# Mutating a minibinder against archaeal CutA

The binder covers a glutamate-rich surface of CutA, an archaeal divalent-cation tolerance protein. This surface comprises two helical stretches, a short loop following the first, and the C-terminal tail.

Target sequence: MVTRMLIAEVMTTYPDRGSAAEFAREIVEGGLAACVQIIPISSVYLWKGNVEEEGEHLLLIKTREEHIREIEEALRESHPYDVPQFLVNKGMEGSVDYVEWLESSTSPGE

The binder has 87 residues and meets the target mainly through its β-strands.

Starting binder sequence: RRLLTEAEVRARIEAARARRVASPFVAADGTPYRLYIIFNEFDGEPSFAVRSQYQDEDGEWRLAFMALRLSAEQAREVILERLRALQ

Folding the sequences together gives this model.
């Protein structure tokens, strides 16, 4: 059984595992995220006319929609890139038990 | 709502040991705030996290500050310092 509620997944990247883990820990400890999955990836992109390939770490942040703005603000305070990736999937559905866990693991609005 | 008193802050820090604590209040300039106190144990080490948000003119909740890995005394000090700045 699934339910729809105001949950979201935020995607960002960090250059190294240590900085990714530090940010992940911060937002979980601060009640902004229930879970952050950290995945080593290879990114391919165009930069100054060249195709670059870099190892990075992708963060999949499980959170409430109401926390997205605060997560973005926390990210801007410490992220090493001038323009970090910040992509959001809103309006997600989840199993009732998982959504309840997500809610209990994050700070409510009121 | 008024700013929290020192006694209220102390009580909320102790309550946070058992459950997440959210405390709404209003700054002197009328801005609504929410203060969150979160008790965590990482690697067997207990600590507090303190986070606050304010509501801007458009009704959006914005991060005011976040402090992590605090003792109870440090949490009290951080909260009281931030409350004094809102007077």
């Amino acid at each position: 059984m699934v339910t729809r509620m105001l949950i979201a997944e935020v995607m960002t990247t960090y250059p190294d595992r240590g900085s990714a883990a530090e940010f992940a820990r911060e937002i979980v400890e601060g009640g902004l995220a229930a879970c952050v999955q950290i995945i080593p990836i290879s990114s391919v992109y165009l930069w100054k006319g060249n195709v670059e390939e870099e190892g990075e770490h992708l963060l999949l942040i499980k959170t409430r929609e109401e926390h997205i703005r605060e997560i973005e603000e926390a990210l801007r305070e410490s992220h090493p890139y001038d323009v970090p990736q910040f992509l959001v999937n809103k309006g997600m559905e989840g199993s009732v038990d998982y959504v309840e866990w997500l809610e209990s693991s994050t700070s409510p609005g009121e | 709502r008024r700013l929290l008193t020192e006694a209220e802050v102390r009580a909320r820090i102790e309550a946070a040991r058992a459950r997440r604590v959210a405390s709404p209040f209003v700054a002197a300039d009328g801005t609504p705030y929410r203060l969150y106190i979160i008790f965590n144990e990482f690697d067997g080490e207990p600590s507090f996290a303190v986070r606050s948000q304010y509501q801007d003119e458009d009704g959006e909740w914005r991060l005011a500050f976040m402090a992590l890995r605090l003792s109870a005394e440090q949490a009290r000090e951080v909260i009281l310092e931030r409350l004094r700045a809102l007077q």

The structures and binding effects described here may be plausible, but all are computed rather than measured. Each candidate is made from the best design so far, called the reference, and is compared with it. Mutations are always in the binder.

## Candidate 1: I38→T/Q53→S

Q: On strand 2, I38 rests against target G30. On strand 3, Q53 touches and hydrogen-bonds to target E70. Does I38→T/Q53→S damage binding?

A: It doesn't; predicted binding is stable, and the reference stays. T38 hydrogen-bonds to the backbone of target E29, and S53 keeps the bond to target E70. The new bond may offset the reduced packing and the loss of binder Y36's bond to target P108.

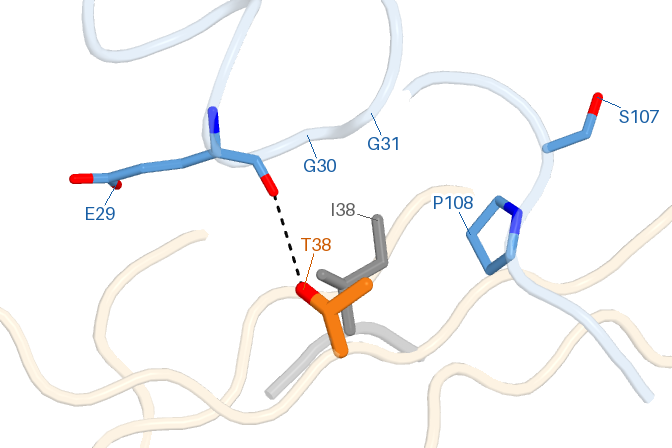
I38→T near target E29, G30, G31, S107 and P108, with the old side chain gray, the new one orange and target residues blue. Dashes in these pictures mark polar contacts in a single prediction; a bond that most other predictions lack is treated as absent in the text.

## Candidate 2: I38→L/L63→N

Q: I38 touches target G30. L63, on strand 4, lies against target E70, E73 and A74, with a backbone hydrogen bond to E73. Is a colleague right that I38→L/L63→N binds more poorly?

A: Yes, predicted binding is far weaker. No reliable complex emerges, so the new contacts are unknown. Polar asparagine probably substitutes badly for leucine against the helix, though I38→L may contribute.

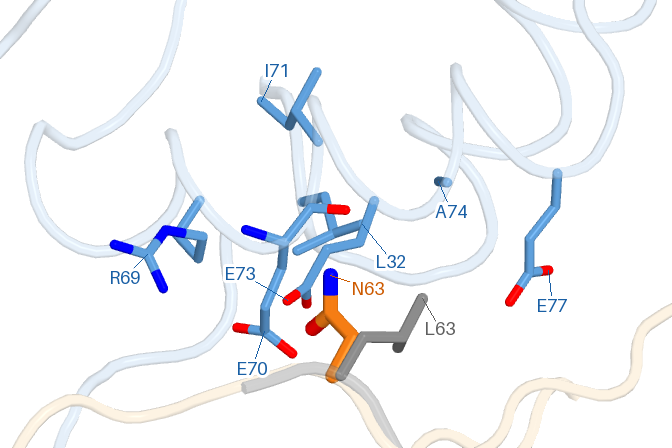
L63→N, overlaid on the reference pose, near target E70, E73 and A74.

## Candidate 3: R20→V/R34→M/Y36→F/A49→R

Q: R20, R34 and Y36 hydrogen-bond to the target backbone at S105, G109 and P108, respectively. A49 grazes target E29 and G30. What outcome is expected for R20→V/R34→M/Y36→F/A49→R?

A: Binding is likely to be severely impaired, and the binder cannot be placed with confidence. Three side chains lose their hydrogen-bond donors while a bulky arginine replaces a small alanine. Either change could be responsible.

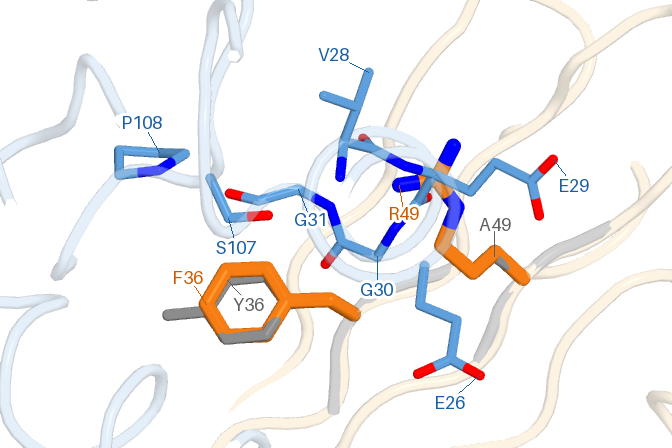
Y36→F/A49→R, overlaid on the reference pose, near target E29, G30, S107 and P108.

## Candidate 4: Y36→Q/A49→H

Q: Y36 leans on target S107 and bonds to the backbone of P108, while A49 only brushes target E29 and G30. Is Y36→Q/A49→H predicted to bind more strongly?

A: No, it appears to bind more weakly. Q36 keeps the backbone bond, H49 meets target E29, and binder R19 and R20 gain tail contacts. However, binder R51 loses its bond to target S107. That loss and the missing aromatic ring may outweigh the gains.

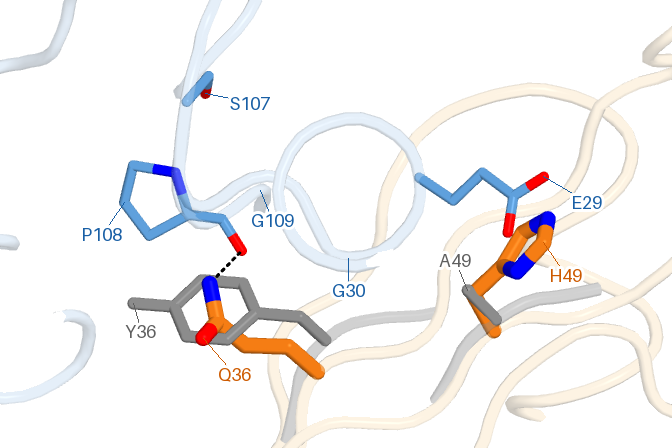
Y36→Q/A49→H beside target E29, G30, S107 and P108.

## Candidate 5: R20→H/R34→K

Q: R20, in a loop, bonds to the backbone of target S105. R34, on strand 2, bonds to that of target G109 and lies against G109 and E110. Does R20→H/R34→K damage binding?

A: It does; predicted binding suffers. H20 settles along target S105 to P108, but K34 hardly reaches target E110, and binder Y36 loses its bond to the tail. Lysine may be unable to reproduce the contacts of arginine's broad guanidinium group.

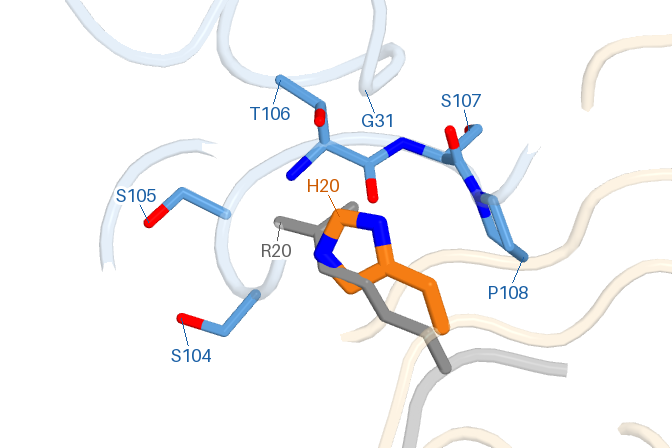
R20→H alongside target S105, T106, S107 and P108.

## Candidate 6: E60→K/R62→G

Q: On strand 4, E60 skims target R69. R62 forms a salt bridge with target E73 but also presses against the like-charged target R69. A colleague expects E60→K/R62→G to bind more poorly. Do you agree?

A: No, predicted binding is comparable, and the mutations are not kept. K60 and G62 make little contact, but binder Y54 and D56 gain a hydrogen bond and a salt bridge, respectively, to target R69. These may compensate for the lost bridge.

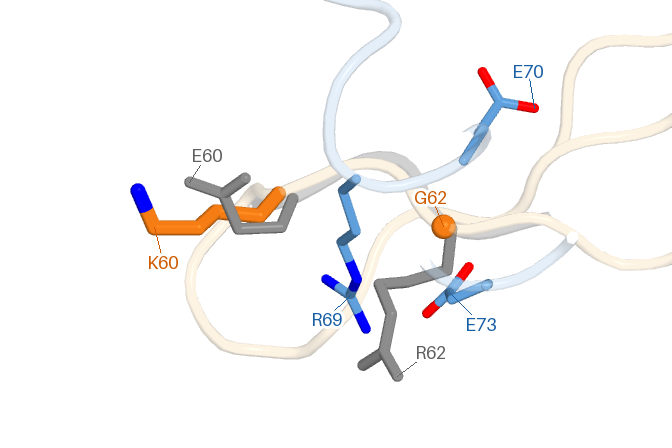
E60→K/R62→G opposite target R69, E70 and E73.

## Candidate 7: L63→T/R69→A

Q: L63 covers target E70, E73 and A74. Binder R69 pairs with target E29, close to target R25. What is the expected effect of L63→T/R69→A?

A: Binding is likely to be much poorer than the reference's, and no dependable arrangement is found. Shortening the leucine and removing a salt bridge plausibly loosens the hold on both target helices at once.

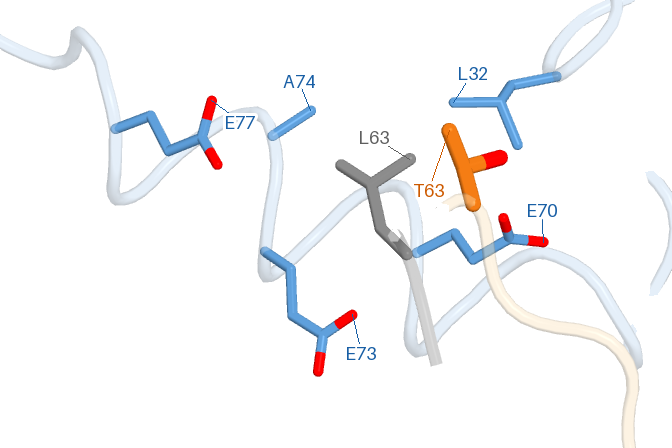
L63→T, overlaid on the reference pose, near target E70, E73 and A74.

## Candidate 8: R34→L/F42→L/R62→A/L63→V

Q: R34 holds the target's tail, F42 touches target E29, and R62 and L63 both engage target E73. Is R34→L/F42→L/R62→A/L63→V predicted to bind more strongly?

A: No, it appears to bind far more weakly, with no trustworthy pose. Candidate 6 tolerates losing R62, so suspicion leans toward the other mutations, including the shorter, β-branched valine at 63.

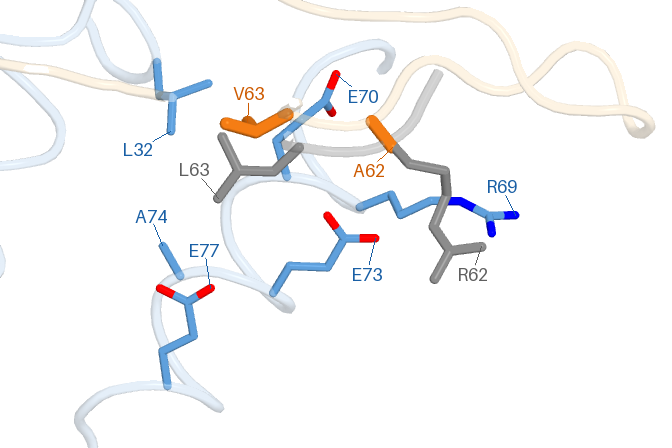
R62→A/L63→V beside target R69, E70, E73 and A74.

## Candidate 9: R51→V/L68→D

Q: R51, on strand 3, forms a salt bridge with target E70, rests on L32, and bonds to S107 and the G30 backbone. L68 lies against target E26 and E29. Does R51→V/L68→D damage binding?

A: It does; predicted binding suffers greatly, and the binder's placement becomes uncertain. Valine cannot supply arginine's polar contacts, and aspartate at 68 would probably be repelled by the two nearby glutamates.

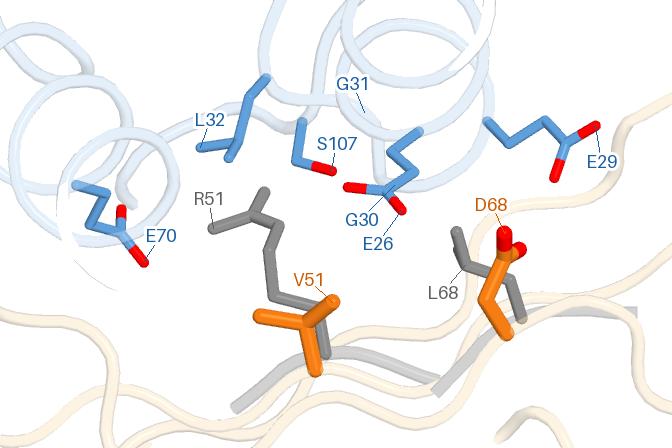
R51→V/L68→D, overlaid on the reference pose, near target E26, E29, G30, L32 and E70.

## Candidate 10: R51→Q/E60→K

Q: R51 links target G30, L32, E70 and S107, whereas E60 scarcely meets target R69. Is a colleague right to think R51→Q/E60→K binds more poorly?

A: Yes, predicted binding falls sharply, leaving no credible pose. E60→K is tolerated in candidate 6, so R51→Q is the likelier cause. Glutamine can donate hydrogen bonds but lacks arginine's charge and reach.

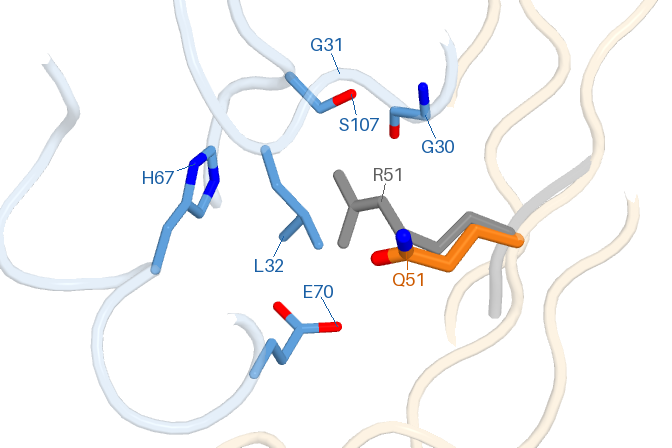
R51→Q, overlaid on the reference pose, near target G30, L32, E70 and S107.

## Candidate 11: R20→P/F42→S

Q: R20 bonds to the backbone of target S105, and F42, on strand 2, rests against target E29. What outcome is expected for R20→P/F42→S?

A: Binding is likely improved, and this candidate becomes the reference. P20 has no persistent target contact, while S42 hydrogen-bonds to target R25. A small hydroxyl group may suit this charged patch better than a phenyl ring, and proline may stiffen the loop. The two effects cannot be separated here.

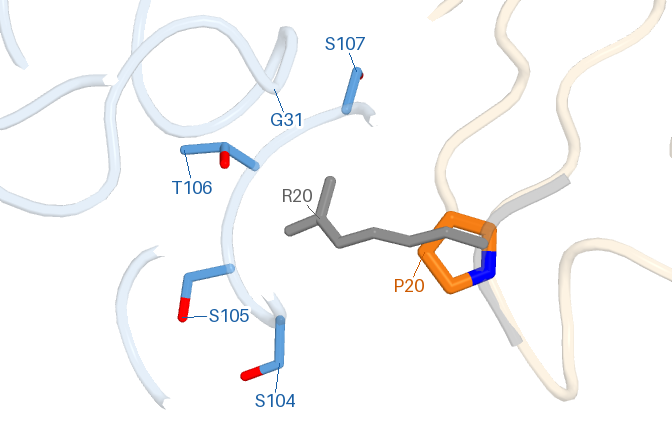
R20→P near target S104, S105, T106 and S107.

## Candidate 12: R1→M/Y36→R/R62→V/L68→F

Q: R1 makes no lasting contact. Y36 meets target S107 and P108, R62 meets target R69 and E73, and L68 meets target E26 and E29. Is R1→M/Y36→R/R62→V/L68→F predicted to bind more strongly?

A: No, it appears to bind much more weakly, and its contacts cannot be read reliably. Possible causes include losing the tyrosine, losing the salt bridge to target E73, and crowding by phenylalanine at 68.

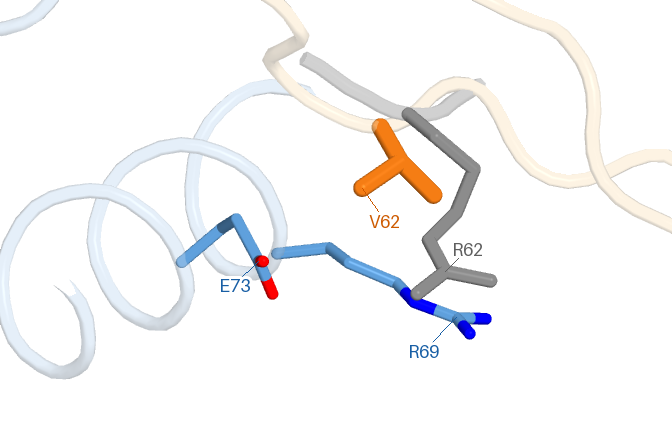
R62→V opposite target R69 and E73.

## Candidate 13: R1→A/R62→K

Q: R1 has no regular partner on the target. R62 lies against target R69 and forms a salt bridge with E73. Does R1→A/R62→K damage binding?

A: It does; modelled binding suffers. K62 still touches target E73 but makes no salt bridge. The compensating contacts seen with glycine in candidate 6 do not appear, which may explain why this milder substitution fares worse.

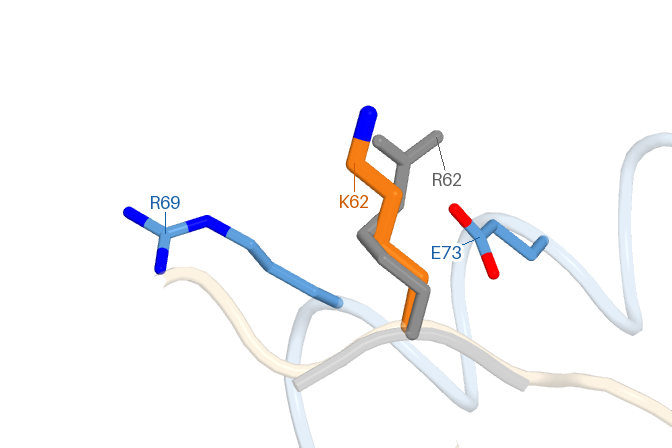
R62→K beside target R69 and E73.

## Candidate 14: V26→T/F39→L/Q53→S/L68→V

Q: V26 and F39 make no sustained target contact. Q53 bonds to target E70, and L68 lies on target E26 and E29. A colleague suspects V26→T/F39→L/Q53→S/L68→V binds more poorly. Is that true?

A: No, it is predicted to bind more strongly and becomes the reference. S53 and V68 keep the same partners. Binder P20 and Y36 now rest on target P108, and binder N40 on target E29, while binder R34 and Y36 trade earlier tail contacts for polar ones with target E110. Smaller side chains may let the sheet settle differently, but no single mutation can be credited.

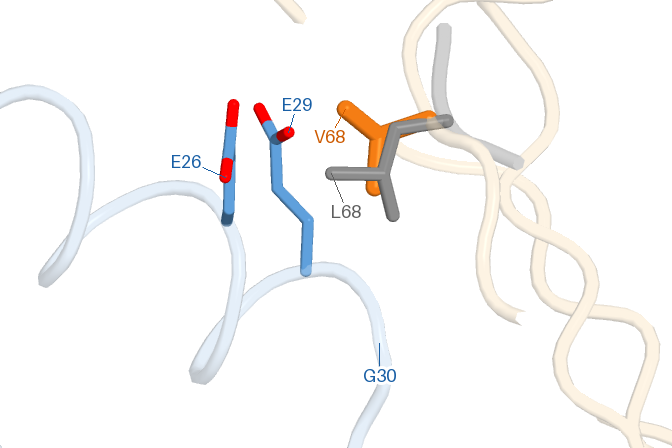
L68→V beside target E26, E29 and G30.

## Candidate 15: R34→N/Y36→Q/E60→Y/L63→F

Q: R34 now forms salt bridges with target E66 and E110, and Y36 contacts target P108 and E110. E60 grazes target R69, and L63 covers target E70, E73 and A74. What is expected of R34→N/Y36→Q/E60→Y/L63→F?

A: Binding is likely impaired. F63 keeps leucine's contacts and adds target E77, Y60 meets target R69, and Q36 bonds to target S107. However, N34 forms no salt bridges, and binder S42 loses target R25. These polar losses may outweigh the added packing.

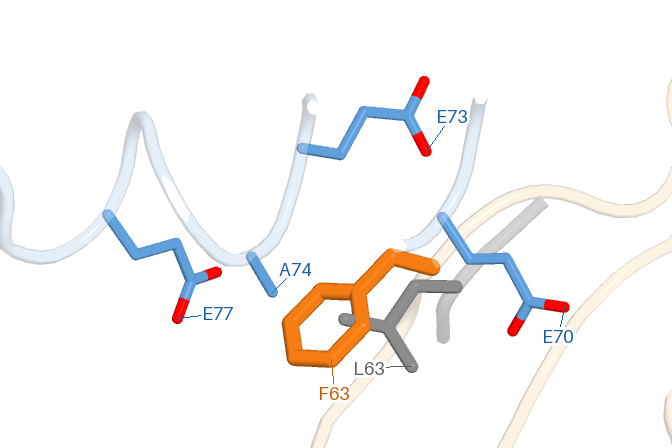
L63→F beside target E70, E73, A74 and E77.

## Candidate 16: R51→D/E60→Q

Q: R51 engages target G30, L32 and E70, while E60 only brushes target R69. Is R51→D/E60→Q predicted to bind more strongly?

A: No, it appears to bind far more weakly, and no convincing complex forms. Aspartate would put a negative charge near target E70, probably turning attraction into repulsion.

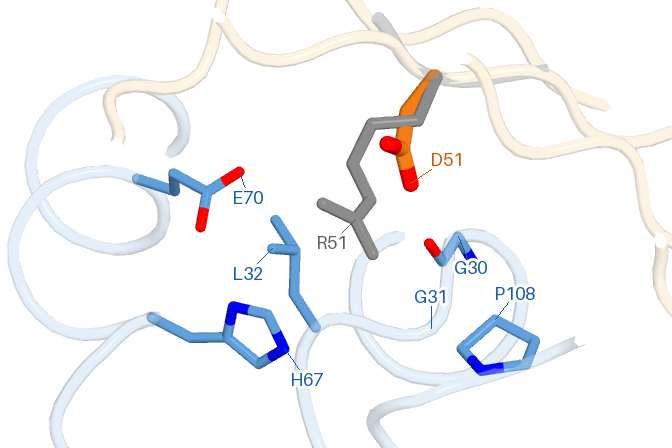
R51→D, overlaid on the reference pose, near target G30, L32 and E70.

## Candidate 17: L4→P/P20→R/P32→L/A85→P

Q: P20 rests on target P108, while L4, P32 and A85 have no stable target contacts. Does L4→P/P20→R/P32→L/A85→P damage binding?

A: It does; computed binding suffers. R20 regains its bond to target S105 and touches P108, but binder S42 loses target R25. The other three positions stay off the interface, so any effect is probably indirect, such as P85 disturbing the binder's second helix.

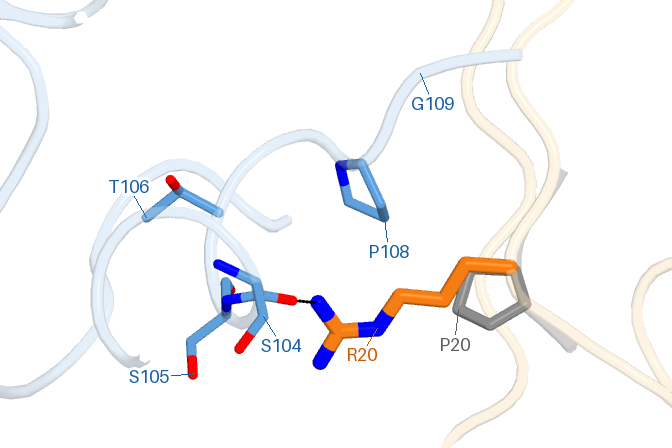
P20→R near target S105, T106 and P108.

## Candidate 18: P20→N/R34→P

Q: P20 touches target P108, and R34 pairs with target E66 and E110. Is a colleague right that P20→N/R34→P binds more poorly?

A: Yes, predicted binding is far weaker. Neither new residue holds the target, and binder S42 loses target R25, although binder M66 and R69 gain some packing. Proline at 34 removes the salt bridges and, lacking a backbone NH, may also distort strand 2.

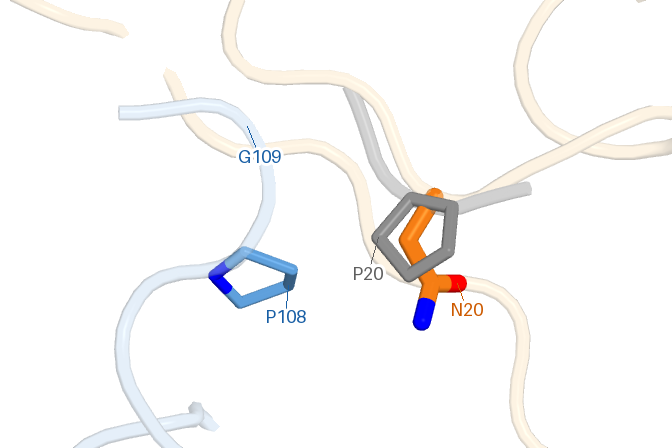
P20→N near target P108 and G109.

## The resulting design

Candidate 14 is the best overall, with predicted binding far better than that of the starting design. It carries R20→P/F42→S from candidate 11 together with its own V26→T/F39→L/Q53→S/L68→V.

Final binder sequence: RRLLTEAEVRARIEAARARPVASPFTAADGTPYRLYIILNESDGEPSFAVRSSYQDEDGEWRLAFMAVRLSAEQAREVILERLRALQ

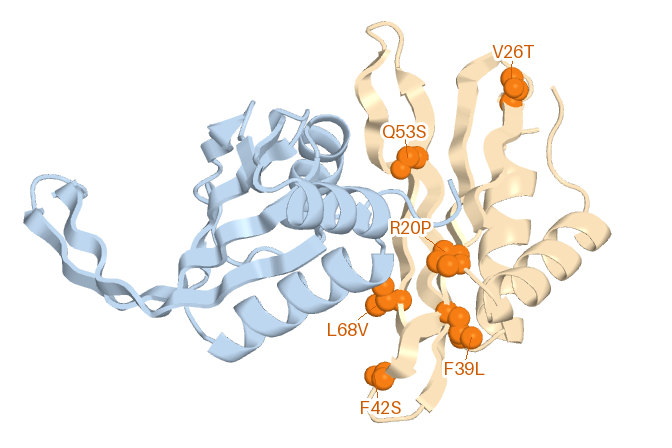
The final complex, with the target pale blue, the binder pale orange and side chains that differ from the start as orange spheres.

## What CutA wants from a binder

The predictions favor arginines that reach the target's glutamates. The best-supported case is binder R51, which joins target E70 to G30 and L32. Binder R34 pairs with target E66 and E110, and binder R69 with target E22 and E29. Binder R62 pairs with target E73 but seems dispensable when other contacts compensate.

For packing, the predictions favor leucine at binder position 63 against target E70, E73 and A74, tyrosine at 36 against the tail, and a modest aliphatic residue at 68 over target E26 and E29. Serines at 42 and 53 suffice for hydrogen bonds to target R25 and E70, and proline suits the loop at 20.

The predictions disfavor replacing binder R51, R34 or Y36, putting a short or polar residue at 63, enlarging A49, or placing an acidic or aromatic residue at 68. Because every candidate combines mutations, each of these preferences remains an inference.